# Nanobody swaps around the serine of a phosphopantetheine-binding protein

A serine in a helix, flanked by leucine and isoleucine side chains, marks this site on the target, a phosphopantetheine-binding protein from Streptomyces. All structures and binding effects described here are computed predictions, not experimental findings.

Target sequence: MTGGTPDIGRMWDGRFEEVLRRHLPAGDSVELRADHELSKLGLDSLEIIRLLLDMEESYAIAFPDERLTGETFQTVASLWAALCEVVAEQTVDG

Starting nanobody: QVQLVESGGGLVQAGGSLRLSCAASGSISRILYEGWYRQAPGKQRELVAAITLRDMIEYADSVKGRFTLSRDNAKNTVYLQMNSLKPEDTAVYYCNVVVRNEYWGQGTQVTVSS

In silico complex, binder last:
Amino acid sequence: MTGGTPDIGRMWDGRFEEVLRRHLPAGDSVELRADHELSKLGLDSLEIIRLLLDMEESYAIAFPDERLTGETFQTVASLWAALCEVVAEQTVDG
Amino acid sequence: QVQLVESGGGLVQAGGSLRLSCAASGSISRILYEGWYRQAPGKQRELVAAITLRDMIEYADSVKGRFTLSRDNAKNTVYLQMNSLKPEDTAVYYCNVVVRNEYWGQGTQVTVSS
């Protein structure tokens, strides 16, 4: 097995990024990284809740109570991962 | 629909204590955020203390060690215990609750005399 460097692509889609950037003080001027803490991007706790509600509306989902934790909203990656799981649970291809 | 009733404000001497209450009533099925904000004359509204997503509690630096936020789930009530009060704590204190919609109370005045 030759060890190539794994491809590091953006793990989230454009809709997620558009919704997230609407809540950032820096808007489009900050480069988002998967390990960025949402609080360090300038989101206070109230704005994190507003982001949650915007994500729910934008993806037509409702986060189950057990996913509404500090870990879910810790980083860009943790939020994206939780969102993907909820979307998979609540969306049916018709 | 959710209604908020703030209480516990008033006049107190510096070094004294007050306990603010924010009682929520109505159809309360999912509380995402409960917080206290304050606004002094000529200043912008600022966060004092909040509980986010069940158990994430934060305080403004200016009140850490003096103020304590707590919750009584049976009464749907959040308490802000304010100890060692200073004249700069003088403000209107507002309760803020987010369920699916955001709600604000009317405010309760706290005045601290020197």
């Amino acid at each position: 097995m030759t060890g190539g460097t794994p491809d590091i692509g953006r793990m989230w889609d454009g809709r997620f990024e558009e919704v997230l950037r609407r809540h950032l003080p820096a808007g489009d001027s900050v480069e988002l990284r998967a390990d960025h803490e949402l609080s360090k991007l300038g989101l206070d706790s109230l704005e994190i809740i507003r982001l949650l509600l915007d994500m729910e509306e934008s993806y037509a989902i409702a986060f189950p109570d057990e996913r509404l934790t500090g870990e879910t909203f810790q980083t860009v990656a943790s939020l994206w991962a939780a969102l993907c799981e909820v979307v998979a649970e609540q969306t049916v291809d018709g | 629909q959710v209604q908020l009733v703030e209480s516990g404000g008033g006049l107190v001497q510096a070094g004294g204590s007050l306990r603010l209450s924010c009682a929520a009533s109505g159809s309360i099925s999912r509380i995402l955020y409960e917080g206290w904000y304050r606004q002094a004359p000529g200043k912008q509204r600022e966060l004092v203390a909040a509980i986010t997503l069940r158990d994430m509690i934060e305080y403004a630096d200016s009140v850490k060690g003096r103020f304590t936020l707590s919750r009584d789930n049976a009464k749907n009530t959040v308490y802000l215990q304010m100890n060692s009060l200073k004249p700069e704590d003088t403000a209107v204190y507002y309760c803020n609750v987010v369920v699916r919609n955001e709600y604000w109370g009317q405010g309760t005045q706290v005045t601290v005399s020197s």

Numbering runs sequentially along each chain and follows no antibody scheme. Target residues are always labelled as such; all others belong to the binder.

In the starting model, L32, Y33, T52, L53 and V98 converge on target I49 from the three binding loops, CDR1, CDR2 and CDR3. T52 and E58 hydrogen-bond to the serine, target S45. R30 forms a salt bridge with target E56, and E102 forms another with target R50. Each candidate carries one swap in the parent, meaning the best design so far.

## CDR3 and the hydrophobic contact of CDR2

Note on V99T: predicted binding goes up sharply relative to the starting design. This CDR3 swap replaces a methyl group with a hydroxyl, and both side chains only graze target L53. Elsewhere, R54 comes to rest against target D65, but the contacts do not explain so large a gain. V99T is carried forward.

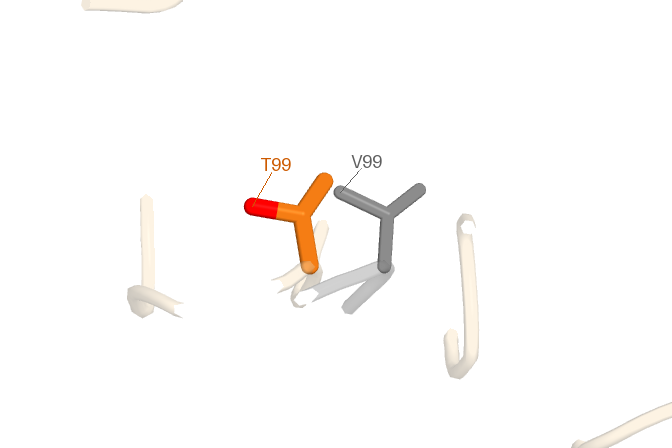
V99T, with no target residue near enough to draw; close-ups show the old side chain in gray, the new one in orange and target residues in blue. In every panel, a dashed line is a polar contact in that particular model; a bond that most other predictions lack is treated as absent in the text.

Taken alone, the L53R candidate is predicted to bind less tightly than the parent. The CDR2 leucine lies against target I49, L68 and F73, whereas arginine forms a salt bridge with target D65. R54 and M56 also lose packing contacts. The new charge pair apparently cannot repay the lost hydrophobic contact, and leucine stays.

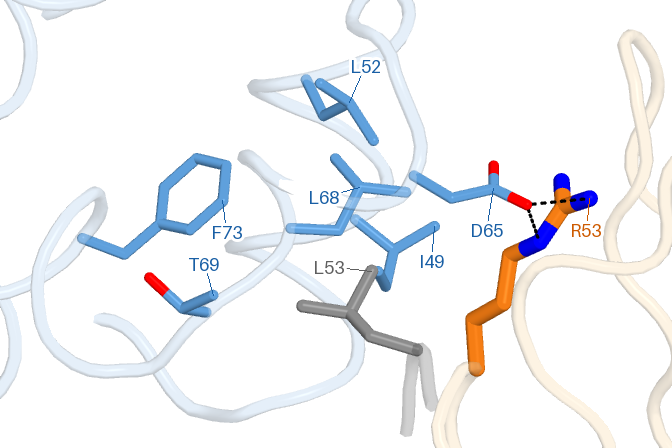
L53R with target I49, D65, L68 and F73.

Bottom line on L53N: much poorer predicted binding. The candidate has no reliable modelled position on the target, so its contacts cannot be read. A short, polar amide is plausibly a poor substitute for leucine against target I49, L68 and F73.

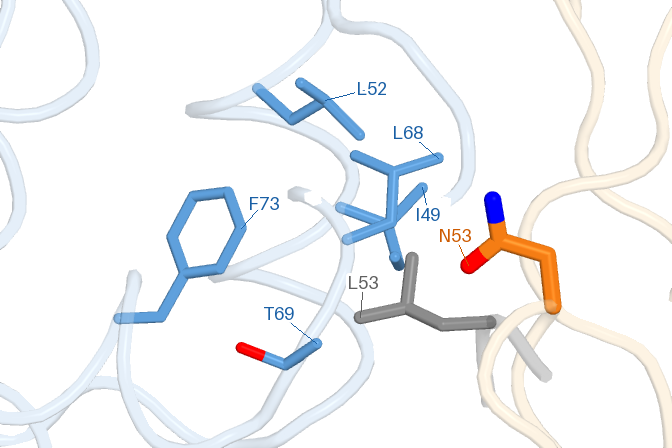
L53N, laid onto the parent's pose, with target I49, L68 and F73.

## The charged contacts of CDR3 and CDR1

Modelled binding by the E102D candidate resembles that of the parent. The shorter CDR3 acid loses the salt bridge and scarcely reaches target R50. Y33 leaves target I49, T52 gains a hydrogen bond to target S45, and R54 shifts from target D65 to target L68. Either the bridge contributes little or the new contacts offset its loss. The parent keeps glutamate.

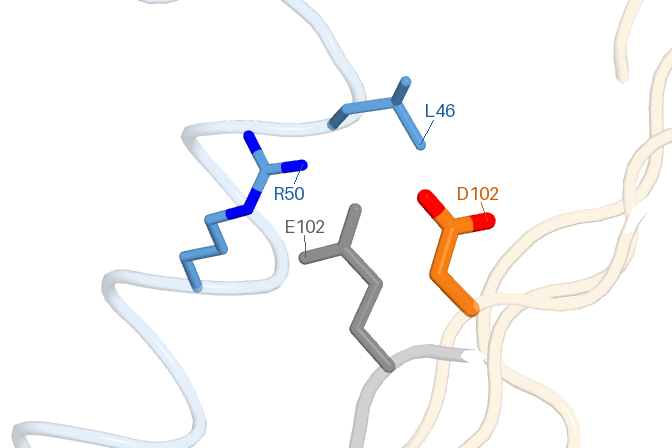
E102D with target L46 and R50.

Expected consequence of R30K: weakened binding. In CDR1, arginine both pairs with target E56 and hydrogen-bonds to the backbone of target F63. Lysine does neither and lies against target D65, while T52, R54 and M56 lose contacts. Positive charge alone seems insufficient, perhaps because arginine's branched tip can serve two partners at once.

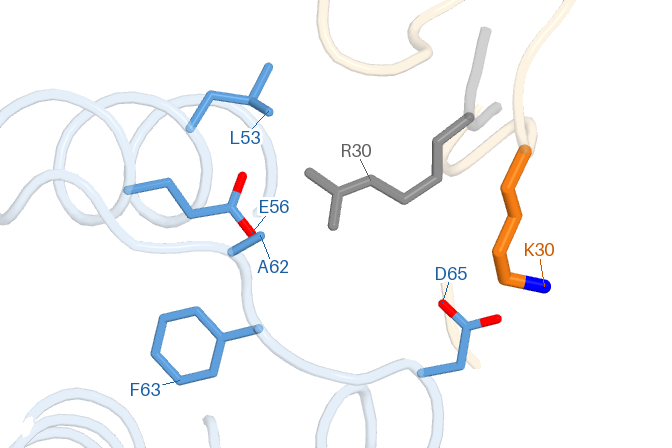
R30K with target E56, F63 and D65.

If the binder takes on R30D, its engagement with the target is predicted to be impaired. Aspartate loses both of the arginine's interactions and finds no lasting partner. A short acid is probably ill suited to a surface bearing target E56 and D65, and a new contact between R100 and target L53 does not make up the loss. R30 stays.

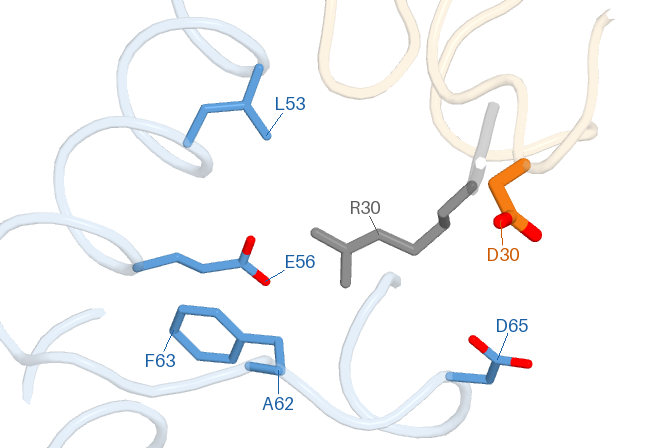
R30D with target E56, F63 and D65.

## The edge of CDR3

Note on T99Y: predicted binding stays about level. Threonine brushes target L53, while the larger tyrosine makes no persistent contact. Packing is redistributed elsewhere: L32, for example, trades target L53 for target L68. The ring appears to find no surface to cover, and threonine is retained.

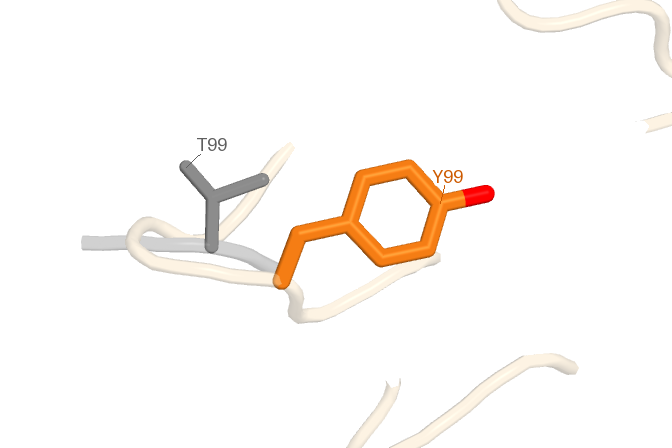
T99Y, with no target residue near enough to draw.

Taken alone, the R100S candidate is expected to bind about as tightly as the parent. Both side chains merely skim target L53, and the only packing lost is between T52 and target I49. Neither length nor charge seems important at this peripheral position. The swap is not kept.

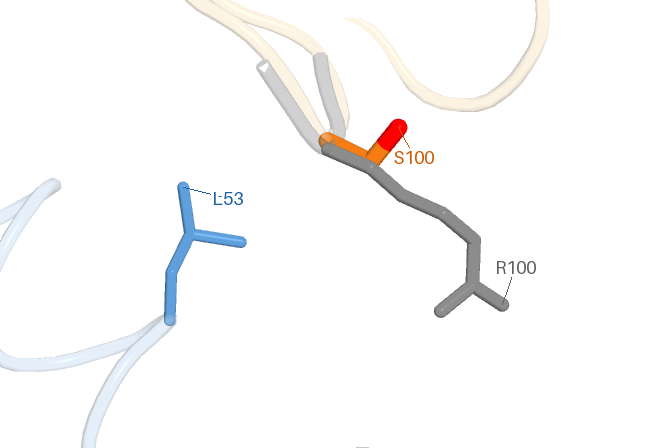
R100S with target L53.

## CDR2, between the serine and the target loop

Bottom line on E58Y: poorer predicted binding. Glutamate hydrogen-bonds to target S45, which tyrosine hardly contacts. R54 leaves target D65, although it and D55 gain hydrogen bonds to the backbones of target L68 and G70, respectively. The lost serine bond or the bulk of the ring could be responsible, and this candidate cannot separate the two.

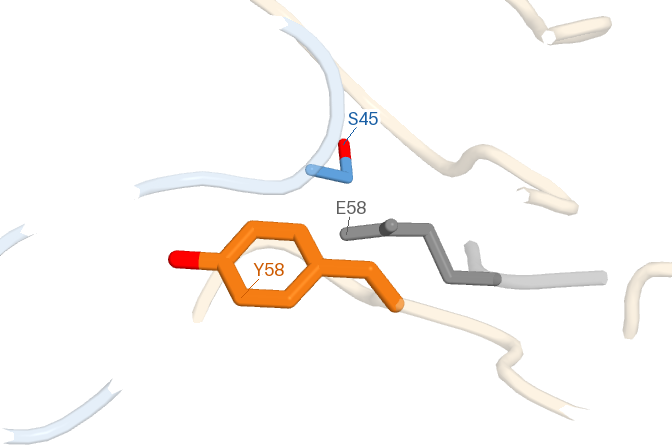
E58Y with target S45.

Computed binding by the R54L candidate trails that of the parent by a wide margin. Arginine rests on target D65 and hydrogen-bonds to its backbone. Leucine instead settles on target L68, T69 and F73, while the binder's L53 loses target I49 and F73, and M56 loses target G70. The new leucine seems to compete with its neighbour for the same hydrophobic patch, displacing the loop.

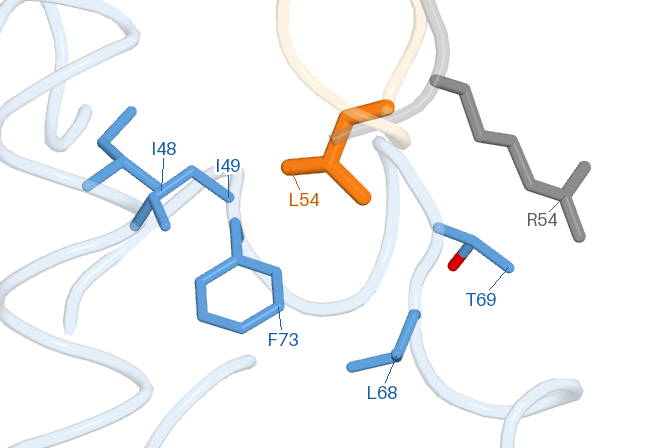
R54L, with the parent laid onto the new pose, near target I49, L68, T69 and F73.

Predicted consequence of T52W: strengthened binding. Tryptophan keeps the threonine's packing against target S45 and I49 and extends it to target I48. Y33 gains a hydrogen bond to target S45 and the framework residue Y37 meets target L46, though R54 loses its packing on target D65. The broad indole ring probably covers more of the helix's nonpolar face. The parent becomes T52W/V99T.

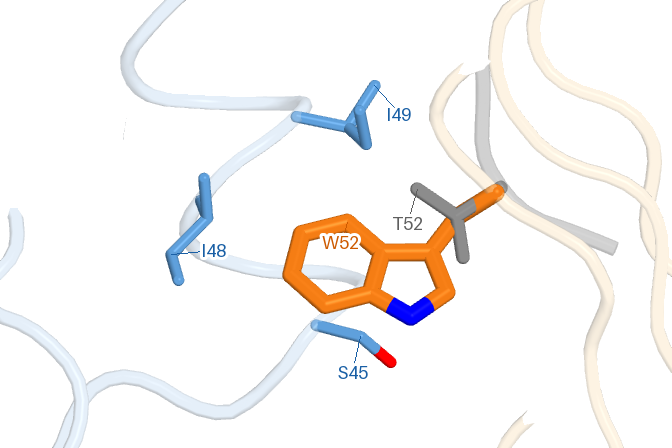
T52W with target S45, I48 and I49.

If this new parent takes on L53H, its modelled engagement is impaired. Histidine keeps target L68 and adds target T69, but gives up target I49 and F73. As with arginine and asparagine, a more polar side chain appears to match this patch less well than leucine does.

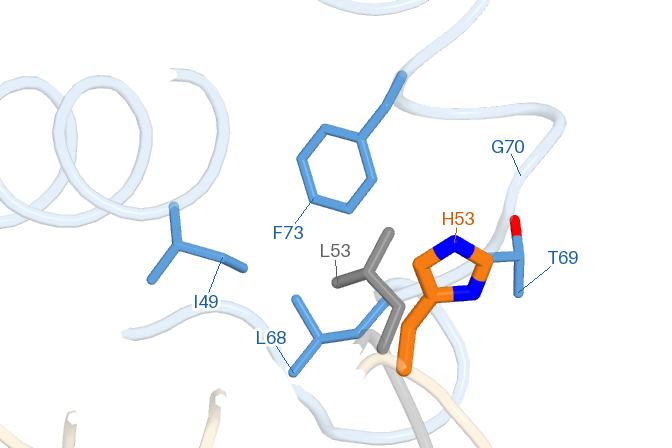
L53H with target I49, L68, T69 and F73.

## CDR1 and CDR3 along the target helix

Note on R30G: predicted binding goes down. Without a side chain, the position loses its links to target E56 and F63, and Y33 also loses its hydrogen bond to target S45. R100 takes over the salt bridge with target E56, yet the candidate still falls short. This suggests that the placement of the arginine matters, although glycine's flexibility may also contribute.

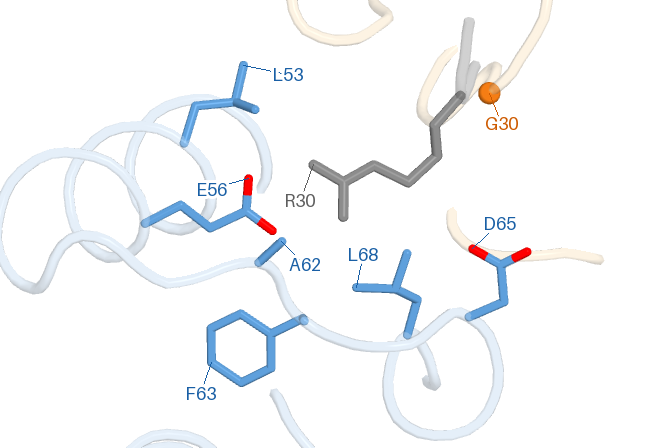
R30G with target E56, F63 and D65.

Taken alone, the V98F candidate is expected to bind less tightly than the parent. Phenylalanine keeps the CDR3 valine's contact with target I49 and adds target L53, and CDR2 gains contacts with the target loop. However, Y33 loses its hydrogen bond to target S45 and Y37 leaves target L46. The larger ring may shift the binder along the helix, so added contacts need not mean a better fit.

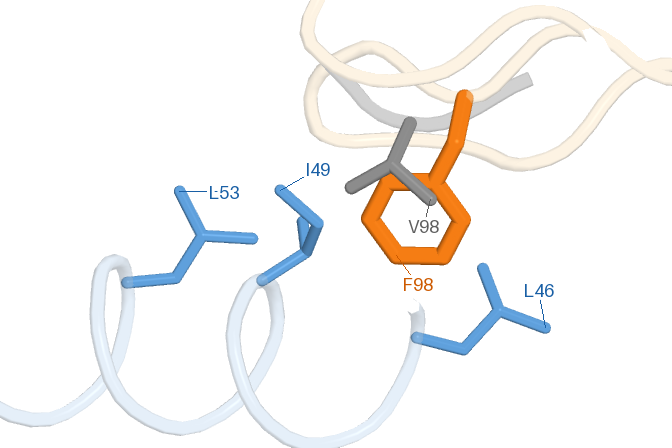
V98F with target L46, I49 and L53.

Bottom line on Y33N: poorer computed binding. The CDR1 tyrosine spans target S45, L46 and I49 and hydrogen-bonds to the serine. Asparagine retains only target I49, presumably because it lacks both the reach and the flat surface of the ring. Tyrosine stays.

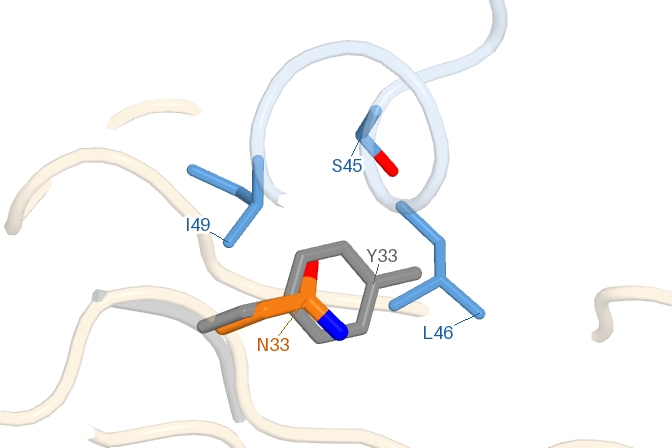
Y33N with target S45, L46 and I49.

## The end of CDR2 beside the serine

Predicted binding by the E58K candidate resembles that of the parent, despite the reversed charge. Lysine gives up the hydrogen bond to target S45 and holds no stable contact, and Y37 leaves target L46. Meanwhile, the binder's L53 and D55 meet target T69, and R54 forms a backbone-to-backbone hydrogen bond with target L68. The glutamate's bond seems dispensable in this parent, but the swap is not kept.

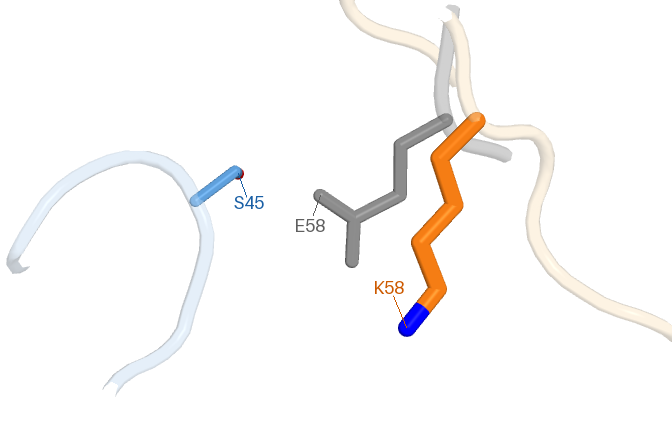
E58K with target S45.

Modelled consequence of E58S: strengthened binding. The new side chain only grazes target S45, so the hydrogen bond is again lost. The binder's L53 adds target T69, while R54 lies against target E66 and bonds backbone to backbone with target L68. That backbone bond also appears with tyrosine and lysine at position 58, so it cannot alone explain the gain. A small residue may let CDR2 settle more comfortably, though tyrosine was tried only before T52W. E58S is carried forward.

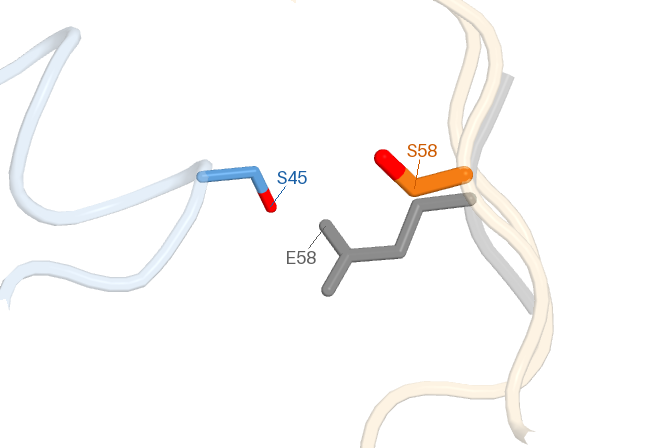
E58S with target S45.

## The whole interface

The best design overall is T52W/E58S/V99T. It is predicted to bind far better than the starting nanobody, and its interface is modelled with confidence.

Final sequence: QVQLVESGGGLVQAGGSLRLSCAASGSISRILYEGWYRQAPGKQRELVAAIWLRDMISYADSVKGRFTLSRDNAKNTVYLQMNSLKPEDTAVYYCNVVTRNEYWGQGTQVTVSS

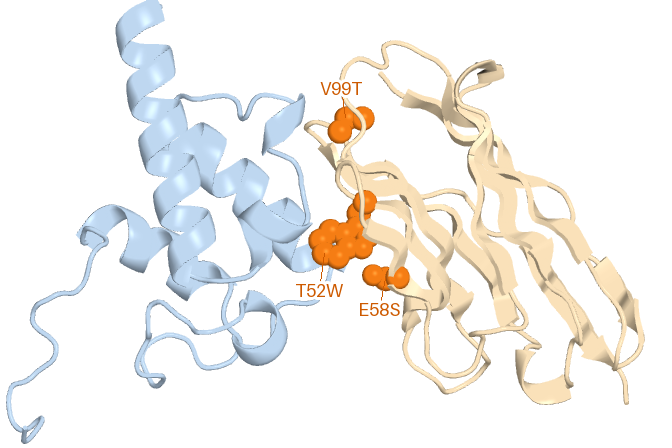
The final complex, with the target in pale blue, the binder in pale orange and the T52W/E58S/V99T side chains as orange spheres.

The predictions favor a binder that surrounds target I49 with well-fitted nonpolar side chains. That means tryptophan at binder position 52 to reach target I48, leucine at 53 to cover target L68 and F73, and a compact valine at 98. L32 shares this core but is untested. They also favor tyrosine at 33 against target S45 and L46, arginine at 30 facing target E56, and arginine over leucine at 54.

At the margins, the predictions favor a small serine at 58 and threonine over valine at 99, the latter for reasons the contacts leave unclear. Tyrosine at 99, serine at 100 and aspartate at 102 are tolerated. They disfavor polar or charged residues at 53, aromatic bulk at 58 or 98, a short side chain at 33, loss of the arginine at 30, and a leucine at 54 that crowds its neighbour's patch.